The target is TusB, a subunit of a bacterial sulfurtransferase complex that helps pass sulfur along for tRNA modification; the sequence shown is from Gammaproteobacteria and may be one domain of the protein. The binder is a nanobody, a single antibody domain that usually meets its target through three loops, CDR1, CDR2 and CDR3. Residues are numbered sequentially along each chain as shown, not by an antibody numbering scheme.

Target sequence: MAVLHILSNPDAAASCLASMADGDALLILGDGAFALANLVPPERSGVIAQDALDRGIALSEGVDRLSYANFVEWVVAYRSSVSWT

Starting nanobody: DVQLQASGGGSVQAGGSLRLSCVASQNTDSFIDMGWYRQVPGSQRERVALIMLSFKSYAGSVEGRFTISRDNAKNSIYLQMNNLKPEDSAVYYCRAFLDGDYWGQGTQVTVSS

In silico complex, binder last:
Amino acid sequence: MAVLHILSNPDAAASCLASMADGDALLILGDGAFALANLVPPERSGVIAQDALDRGIALSEGVDRLSYANFVEWVVAYRSSVSWT
Amino acid sequence: DVQLQASGGGSVQAGGSLRLSCVASQNTDSFIDMGWYRQVPGSQRERVALIMLSFKSYAGSVEGRFTISRDNAKNSIYLQMNNLKPEDSAVYYCRAFLDGDYWGQGTQVTVSS
Repeated sequence: MAVLHILSNPDAAASCLASMADGDALLILGDGAFALANLVPPERSGVIAQDALDRGIALSEGVDRLSYANFVEWVVAYRSSVSWT
Repeated sequence: DVQLQASGGGSVQAGGSLRLSCVASQNTDSFIDMGWYRQVPGSQRERVALIMLSFKSYAGSVEGRFTISRDNAKNSIYLQMNNLKPEDSAVYYCRAFLDGDYWGQGTQVTVSS
């Protein structure tokens, strides 16, 4: 069963990545965007584009750029989610 | 048992268009997402386009030229490929994701200059 991991605390990034199983997705918002500098994005990764922009964080190819409406669509598409705050 | 059948590849001159089709053995709404990947010999497969509900994502190299779409009545997704370039030449694979990845057979796209 695939799980959507929602990361808003950059200090939780290592624990979040360690808990992800194959097929899980990572969705980054808020201050979680600071974690992007120091992680290798999983295959299924997205970040709220406005949150990264507001923090001056450049977005690489491997991370989808999302609006908050897109965030809702990802939550609907996955059956389960876990928040890392 | 998920089966995906991709078609629509071929040879075209640069600037031309092709439309790829992928028919799934079950309703496309049953997957978390579907998409198109491509691979040239000696390289890793790269994601070209993804569709998840109404969310669509594209590789930067194809954005503005390629469009992914879904027709649930036909259990199908499509890739409309416009303004094709020689660097778009590759084998294109359809992918569906639920509990794991399901891959179709590749369809060759060749763009001549």

Everything below, structures and outcomes alike, was computed by modelling the complex and judging its interface; nothing was measured.

In the starting model, CDR2 did much of the work. Binder Met52, Leu53 and Phe55 lay against a helical patch of the target that includes Glu73, Trp74, Val76, Ala77 and Tyr78, and Phe55 also reached Asp64 and Leu66 on neighboring strands. Ser54 hydrogen-bonded to the target's Glu73, and Ser57 to its Asp64. In CDR1, Ile32 rested on the target's Tyr78 while Asp33 formed a salt bridge with its Arg44. Two framework residues helped: Tyr37 hydrogen-bonded to the target's Glu43, and Arg47 paired with its Asp64. In CDR3, Phe97 covered the target's Ala2 and Gly23, while Arg95 sat near Arg44, a residue of the same charge. This design was the first reference, the version each new substitution was made on and compared with.

## Step 1: F55T + R95E

The first substitution replaced CDR2's Phe55, which packed on the target's Asp64, Leu66, Asn70 and Trp74 and made a backbone hydrogen bond to its Glu73. The second reversed the charge of Arg95 in CDR3, close to the target's Arg44. The pair ranked far worse, and the reference stood. The model could no longer place the binder with confidence, so there are no new contacts to read. Threonine is much smaller than phenylalanine and has no aromatic ring, which may have cost the CDR2 packing, but the step cannot separate the two changes.

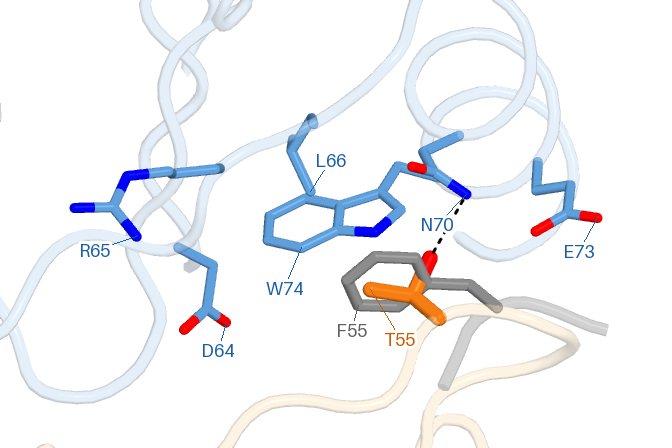
F55T in the binder, with the old side chain in gray, the new one in orange, and the target's Asp64, Arg65, Leu66, Asn70, Glu73 and Trp74 in blue. Here and below, any dashes link polar atoms that lie close in one sampled model; a bond that most other predictions lack is treated as absent in the text.

## Step 2: L98F + D99L

Both residues sit in CDR3, near the target's N-terminus. Leu98 only grazed the target's Ala2, and Asp99 only grazed its Met1. Predicted binding was essentially unchanged, and the reference was kept. Phe98 found no lasting contact and Leu99 still just brushed Met1, although binder Arg95 now formed a salt bridge with the target's Glu43. The likely reason is simple: side chains that touch little have little to lose.

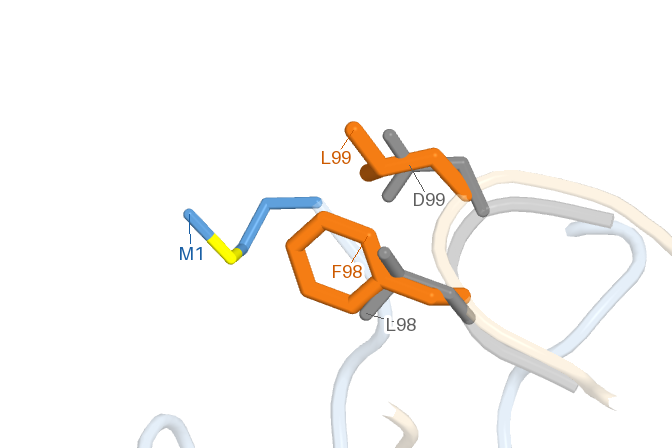
L98F and D99L in the binder, beside the target's Met1.

## Step 3: M52V + R95W

Met52, in CDR2, packed on the target's Trp74, Ala77 and Tyr78. Arg95, in CDR3, lay near the target's Arg44. With both replaced, the design was far less likely to bind, by the model, and was not carried forward. No trustworthy placement emerged. Valine is shorter than methionine and may fill the space over the helix less well, though the change at 95 could equally be responsible.

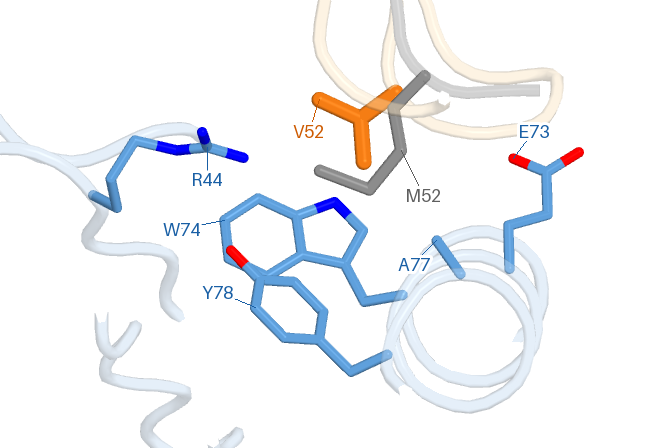
M52V in the binder, laid onto the earlier design's pose, with the target's Arg44, Glu73, Trp74, Ala77 and Tyr78.

## Step 4: D33V + R95Q

Asp33, in CDR1, held a salt bridge with the target's Arg44. Arg95 sat close to that same arginine, and here it became an uncharged glutamine. Predicted binding was much weaker, so the reference did not change. Once more the binder had no reliable position on the target. Valine carries no charge and cannot replace the salt bridge, which probably contributed, but the two substitutions were not tested apart.

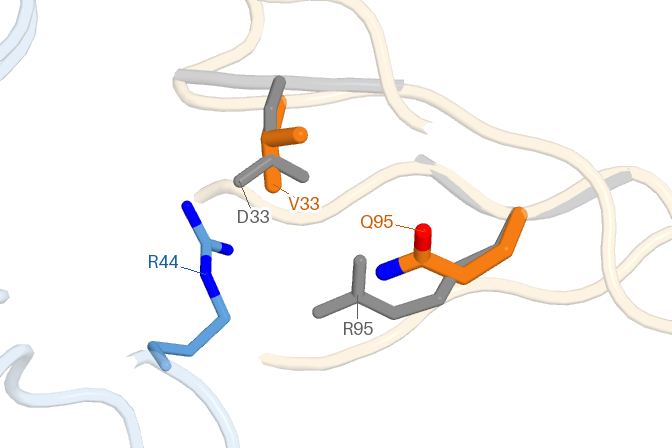
D33V and R95Q in the binder, laid onto the earlier design's pose, with the target's Arg44.

## Step 5: D99E

This single substitution lengthened an acidic CDR3 side chain while keeping its charge. Asp99 had only skimmed the target's Met1. The variant ranked about level with the reference, which stayed in place. Glu99 did reach further, packing on Met1 and hydrogen-bonding to its backbone, and binder Ile32 now also touched the target's Ala77. These added contacts brought no predicted benefit, perhaps because they lie at the margin of the interface.

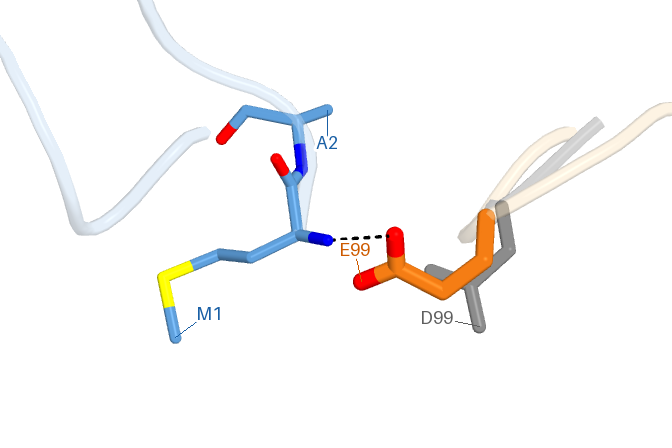
D99E in the binder, with the target's Met1 and Ala2.

## Step 6: S57N

Ser57, toward the end of CDR2, hydrogen-bonded to the target's Asp64. Asparagine is also polar, but larger. The variant ranked worse, and serine remained in the reference. Asn57 merely skirted Asp64, without the hydrogen bond. A new backbone hydrogen bond from binder Ser54 to the target's Glu73 did not make up the difference. The lost polar contact is a plausible cause: here the smaller side chain seems to fit better.

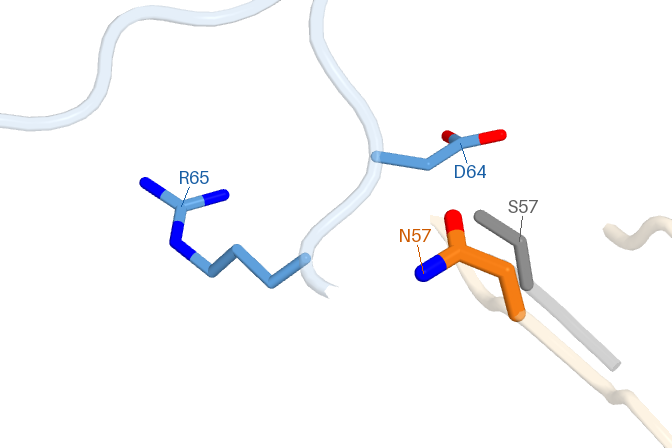
S57N in the binder, with the target's Asp64 and Arg65.

## Step 7: I32V + R95W

Ile32, in CDR1, packed on the target's Tyr78; valine is the same kind of side chain, one carbon shorter. Arg95, near the target's Arg44, became tryptophan, as it had in step 3. The model judged this pair far less likely to bind, and the reference was retained. It gave no dependable pose. Trading a charged side chain for a bulky aromatic one may be the larger disturbance, but this step alone cannot show that.

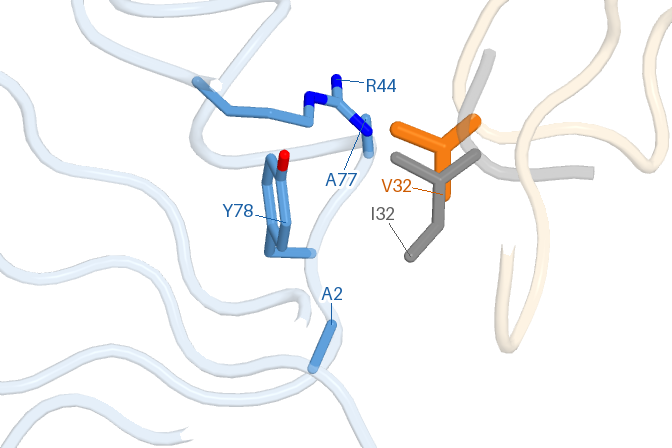
I32V in the binder, with the target's Ala2, Arg44, Ala77 and Tyr78.

## Step 8: S54T + F97E

Ser54, in CDR2, hydrogen-bonded to the target's Glu73. Phe97, in CDR3, packed on the target's Ala2 and Gly23, and here gave way to an acidic residue. Predicted binding hardly moved, and neither substitution was kept. Thr54 held Glu73 through both its side chain and its backbone, while Glu97 made only light contact with Ala2, Gly23 and Tyr78. Elsewhere, contacts were both gained and lost. Threonine keeps serine's hydroxyl group, which fits the preserved hydrogen bond; any separate effect of Glu97 remains hidden.

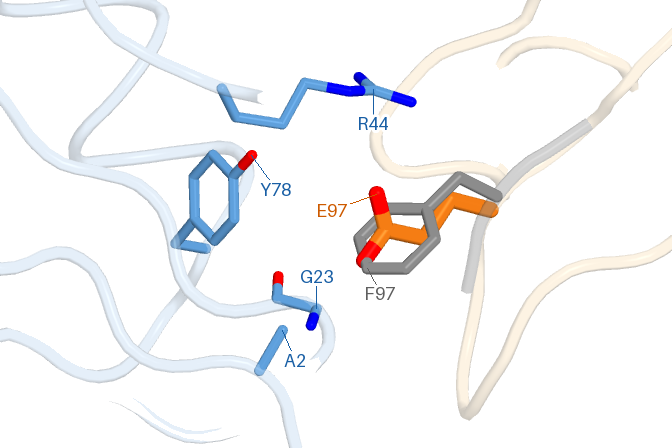
F97E in the binder, with the target's Ala2, Gly23, Arg44 and Tyr78.

## Step 9: R95F

Here Arg95 was changed alone. It sat close to the target's Arg44, an apparently unfavorable meeting of two positive charges. The phenylalanine variant ranked worse, so arginine stayed. Phe95 only lightly met Arg44, though binder Ile32 gained contact with the target's Ala77. Relieving the like charges did not help. One possible reason is that arginine can also serve the acidic Glu43 nearby, as it did in the model of step 2, whereas phenylalanine cannot.

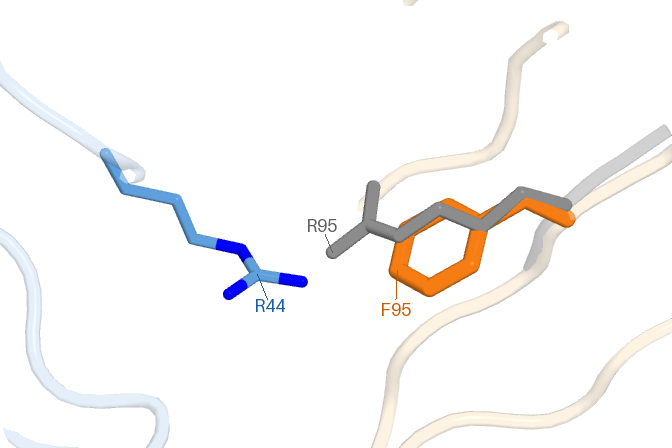
R95F in the binder, with the target's Arg44.

## Step 10: I32L + D99S

Ile32 packed on the target's Tyr78 from CDR1, and Asp99 grazed its Met1 from CDR3. The outcome was close to a tie, and the reference carried on unaltered. Leu32 covered both Ala77 and Tyr78, while Ser99 had no lasting contact. Binder Arg47 gained a hydrogen bond to the backbone of the target's Glu43, but Leu53, Phe55 and Phe97 each gave up a contact. Leucine is as large and greasy as isoleucine, which probably explains why it was tolerated.

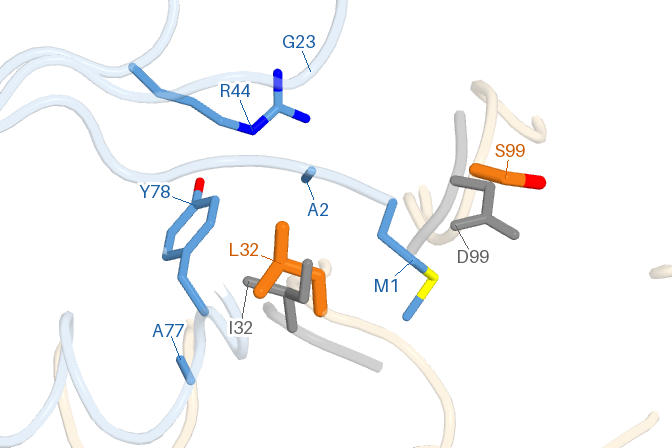
I32L and D99S in the binder, with the target's Met1, Ala2, Gly23, Arg44, Ala77 and Tyr78.

## Step 11: F97L

Phe97, in CDR3, packed on the target's Ala2 and Gly23. This step exchanged its aromatic ring for leucine's smaller, branched chain. Predicted binding was far stronger, and F97L entered the reference. Leu97 packed on Gly23, Arg44 and Tyr78. Around it, binder Asp101 formed a salt bridge with the target's Arg44, Ile32 reached Ala77, and Tyr37 packed on Glu43. Leucine's smaller size may have let CDR3 settle closer to the target, bringing these neighbors into play.

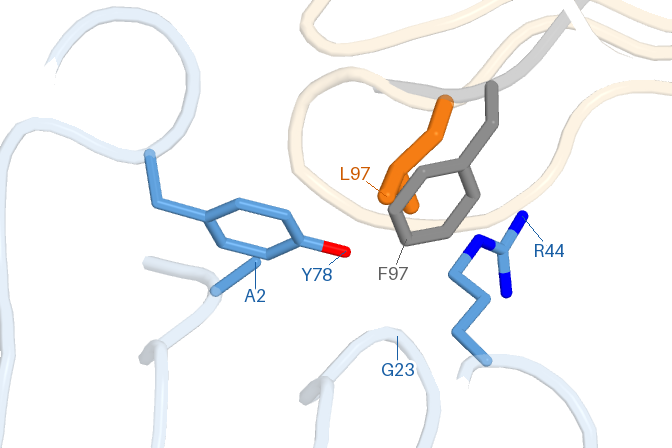
F97L in the binder, with the target's Ala2, Gly23, Arg44 and Tyr78.

## Step 12: M52R + S54E

Both substitutions put charged residues into CDR2. Met52 packed on the target's Trp74, Ala77 and Tyr78; Ser54 hydrogen-bonded to its Glu73. The pair ranked better, and both changes joined F97L in the reference. Arg52 kept all three packing contacts, its long chain standing in for methionine's, though it came near the target's Arg44. Glu54 only just touched Glu73, which is also acidic. Neither residue gained a favorable charge pairing, so the contacts do not explain the improvement, nor which substitution earned it.

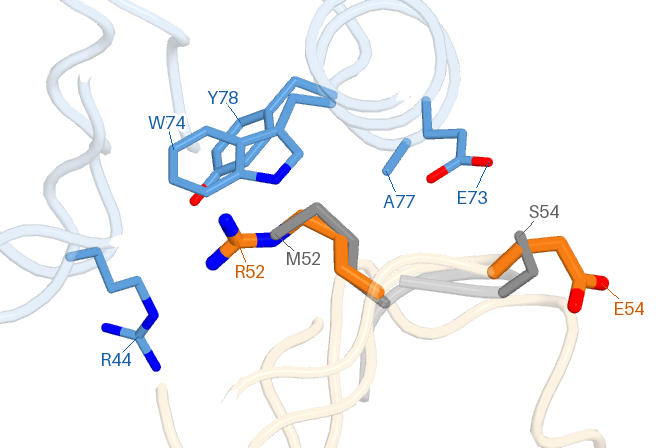
M52R and S54E in the binder, with the target's Arg44, Glu73, Trp74, Ala77 and Tyr78.

## Step 13: S30G + L53R

Ser30, in CDR1, had no steady contact with the target. Leu53, in CDR2, packed on the target's Glu73, Val76 and Ala77. By the model, the double variant was more likely to bind, and both substitutions were carried forward. Arg53 kept all of leucine's packing and added a salt bridge with Glu73, while Gly30 just brushed the target's Arg79. Binder Glu54 now packed on Glu73 and hydrogen-bonded to it through its backbone, as Phe55 ceased to do. The new pairing of opposite charges is the likelier source of the gain, but S30G was never tested alone.

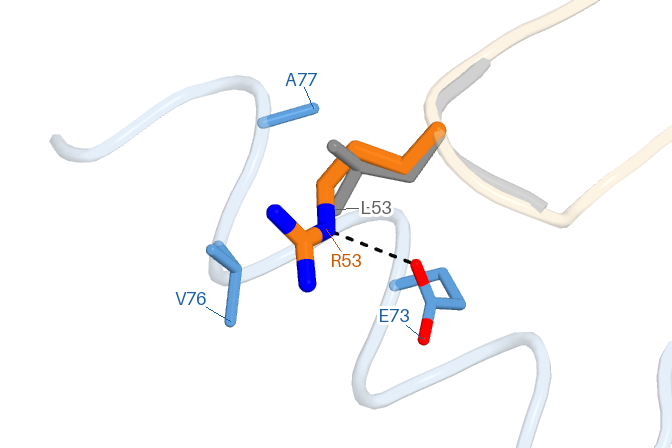
L53R in the binder, with the target's Glu73, Val76 and Ala77.

## Step 14: R52H + R53P

This step replaced both CDR2 arginines. Arg52 packed on the target's Trp74, Ala77 and Tyr78, near Arg44; Arg53 packed on Glu73, Val76 and Ala77 and held the salt bridge with Glu73. The result ranked far worse, and both arginines stayed. The binder's position could not be predicted with confidence. Proline has no charge to pair with Glu73 and also stiffens the backbone, so it may have disrupted the loop, though histidine's share is unknown.

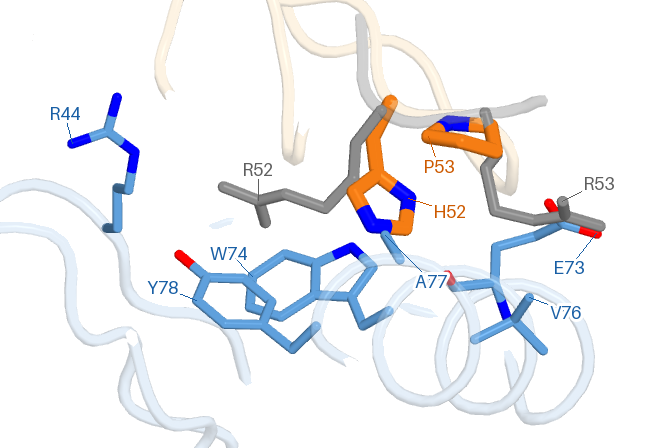
R52H and R53P in the binder, laid onto the earlier design's pose, with the target's Arg44, Glu73, Trp74, Val76, Ala77 and Tyr78.

## Step 15: D101W

Asp101, late in CDR3, formed the salt bridge with the target's Arg44 that had appeared in step 11. Tryptophan offers a large aromatic surface instead of a charge. Predicted binding was weaker, and aspartate was kept. Trp101 was not idle: it packed on the target's Asp22, Gly23 and Arg44 and hydrogen-bonded to Asp22. Even so, this broader contact apparently did not repay the lost salt bridge.

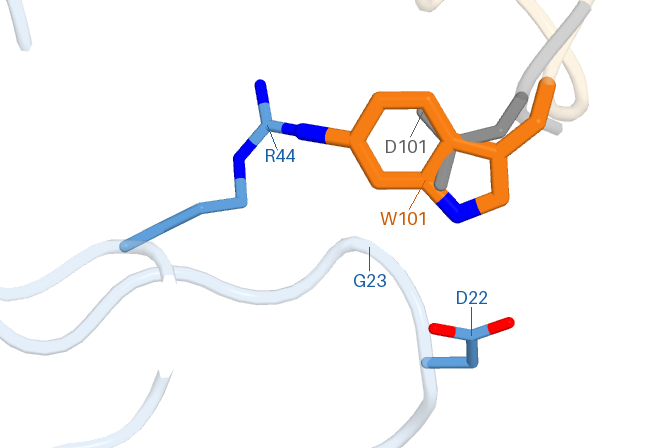
D101W in the binder, with the target's Asp22, Gly23 and Arg44.

## Step 16: D101Y

The same aspartate, still paired with the target's Arg44, was changed to tyrosine, which is aromatic but has a polar hydroxyl group. This variant ranked far worse, leaving the reference as it was. No confident arrangement of the complex remained. As with tryptophan, the missing negative charge is a reasonable explanation; why tyrosine fared so much worse is not clear from the contacts.

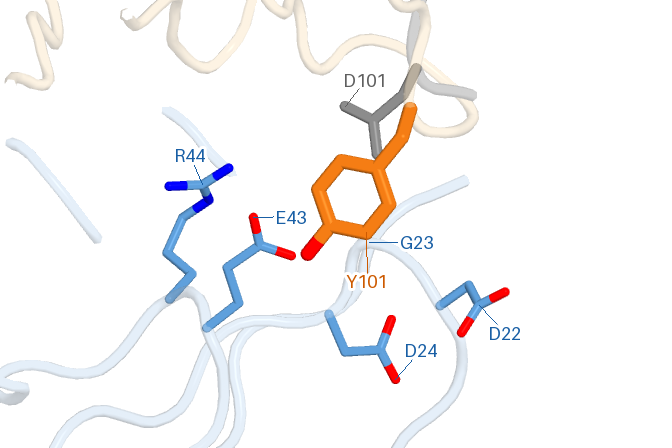
D101Y in the binder, with the target's Asp22, Gly23, Asp24, Glu43 and Arg44.

## The final design

The best design was the reference from step 13, carrying S30G, M52R, L53R, S54E and F97L. It ranked far better than the starting nanobody, and its interface was predicted with confidence. In this model, Arg95 bridged to the target's Glu43 while remaining near Arg44.

Final nanobody: DVQLQASGGGSVQAGGSLRLSCVASQNTDGFIDMGWYRQVPGSQRERVALIRREFKSYAGSVEGRFTISRDNAKNSIYLQMNNLKPEDSAVYYCRALLDGDYWGQGTQVTVSS

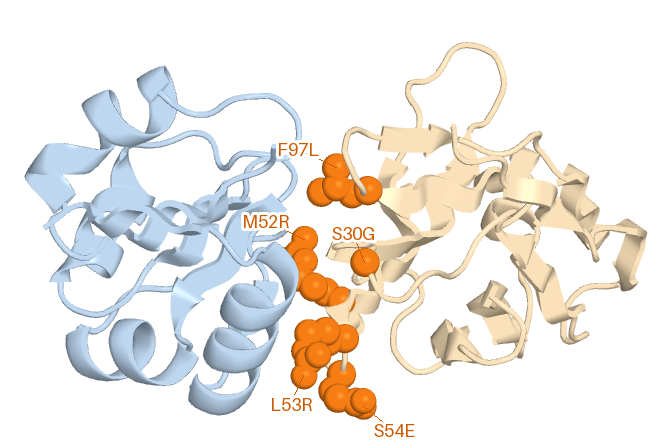
The whole final complex, with the target in pale blue, the binder in pale orange, and the side chains that differ from the start as orange spheres.

## What this target wants from a binder

The predictions favor a CDR2 that covers the target's helical patch and also answers its charge. Position 53 suits a long side chain that can pack on Val76 and Ala77 while offering a positive charge to Glu73; arginine did both. Position 52 accepted arginine, whose long chain kept the packing on Trp74, Ala77 and Tyr78. Shorter valine and histidine appeared there only in failed pairs, so the case against them is suggestive. Glutamate at 54 came with a gain, but never alone. Phe55 is best kept as a large aromatic, though its replacement was tested only alongside a change at 95, and Ser57 as a small residue able to hydrogen-bond to Asp64.

The target's Arg44 favors acidic partners. Asp101 is the better supported, since two aromatic replacements each did worse on their own; Asp33 probably matters too, though it was tested only alongside a change at 95. Arg95 is worth keeping despite its closeness to Arg44: phenylalanine alone weakened predicted binding, and every other replacement there belonged to a pair that fared far worse.

Among the greasy contacts, leucine at 97 was the clearest single gain, well ahead of phenylalanine. Position 32 calls for a bulky aliphatic side chain, either isoleucine or leucine. Positions 98 and 99 tolerated change but offered no predicted gain, so effort is better spent elsewhere. The main things to avoid are removing charges that face Arg44 or Glu73, shrinking the side chains that cover the helix, and assuming that more contacts will mean stronger predicted binding.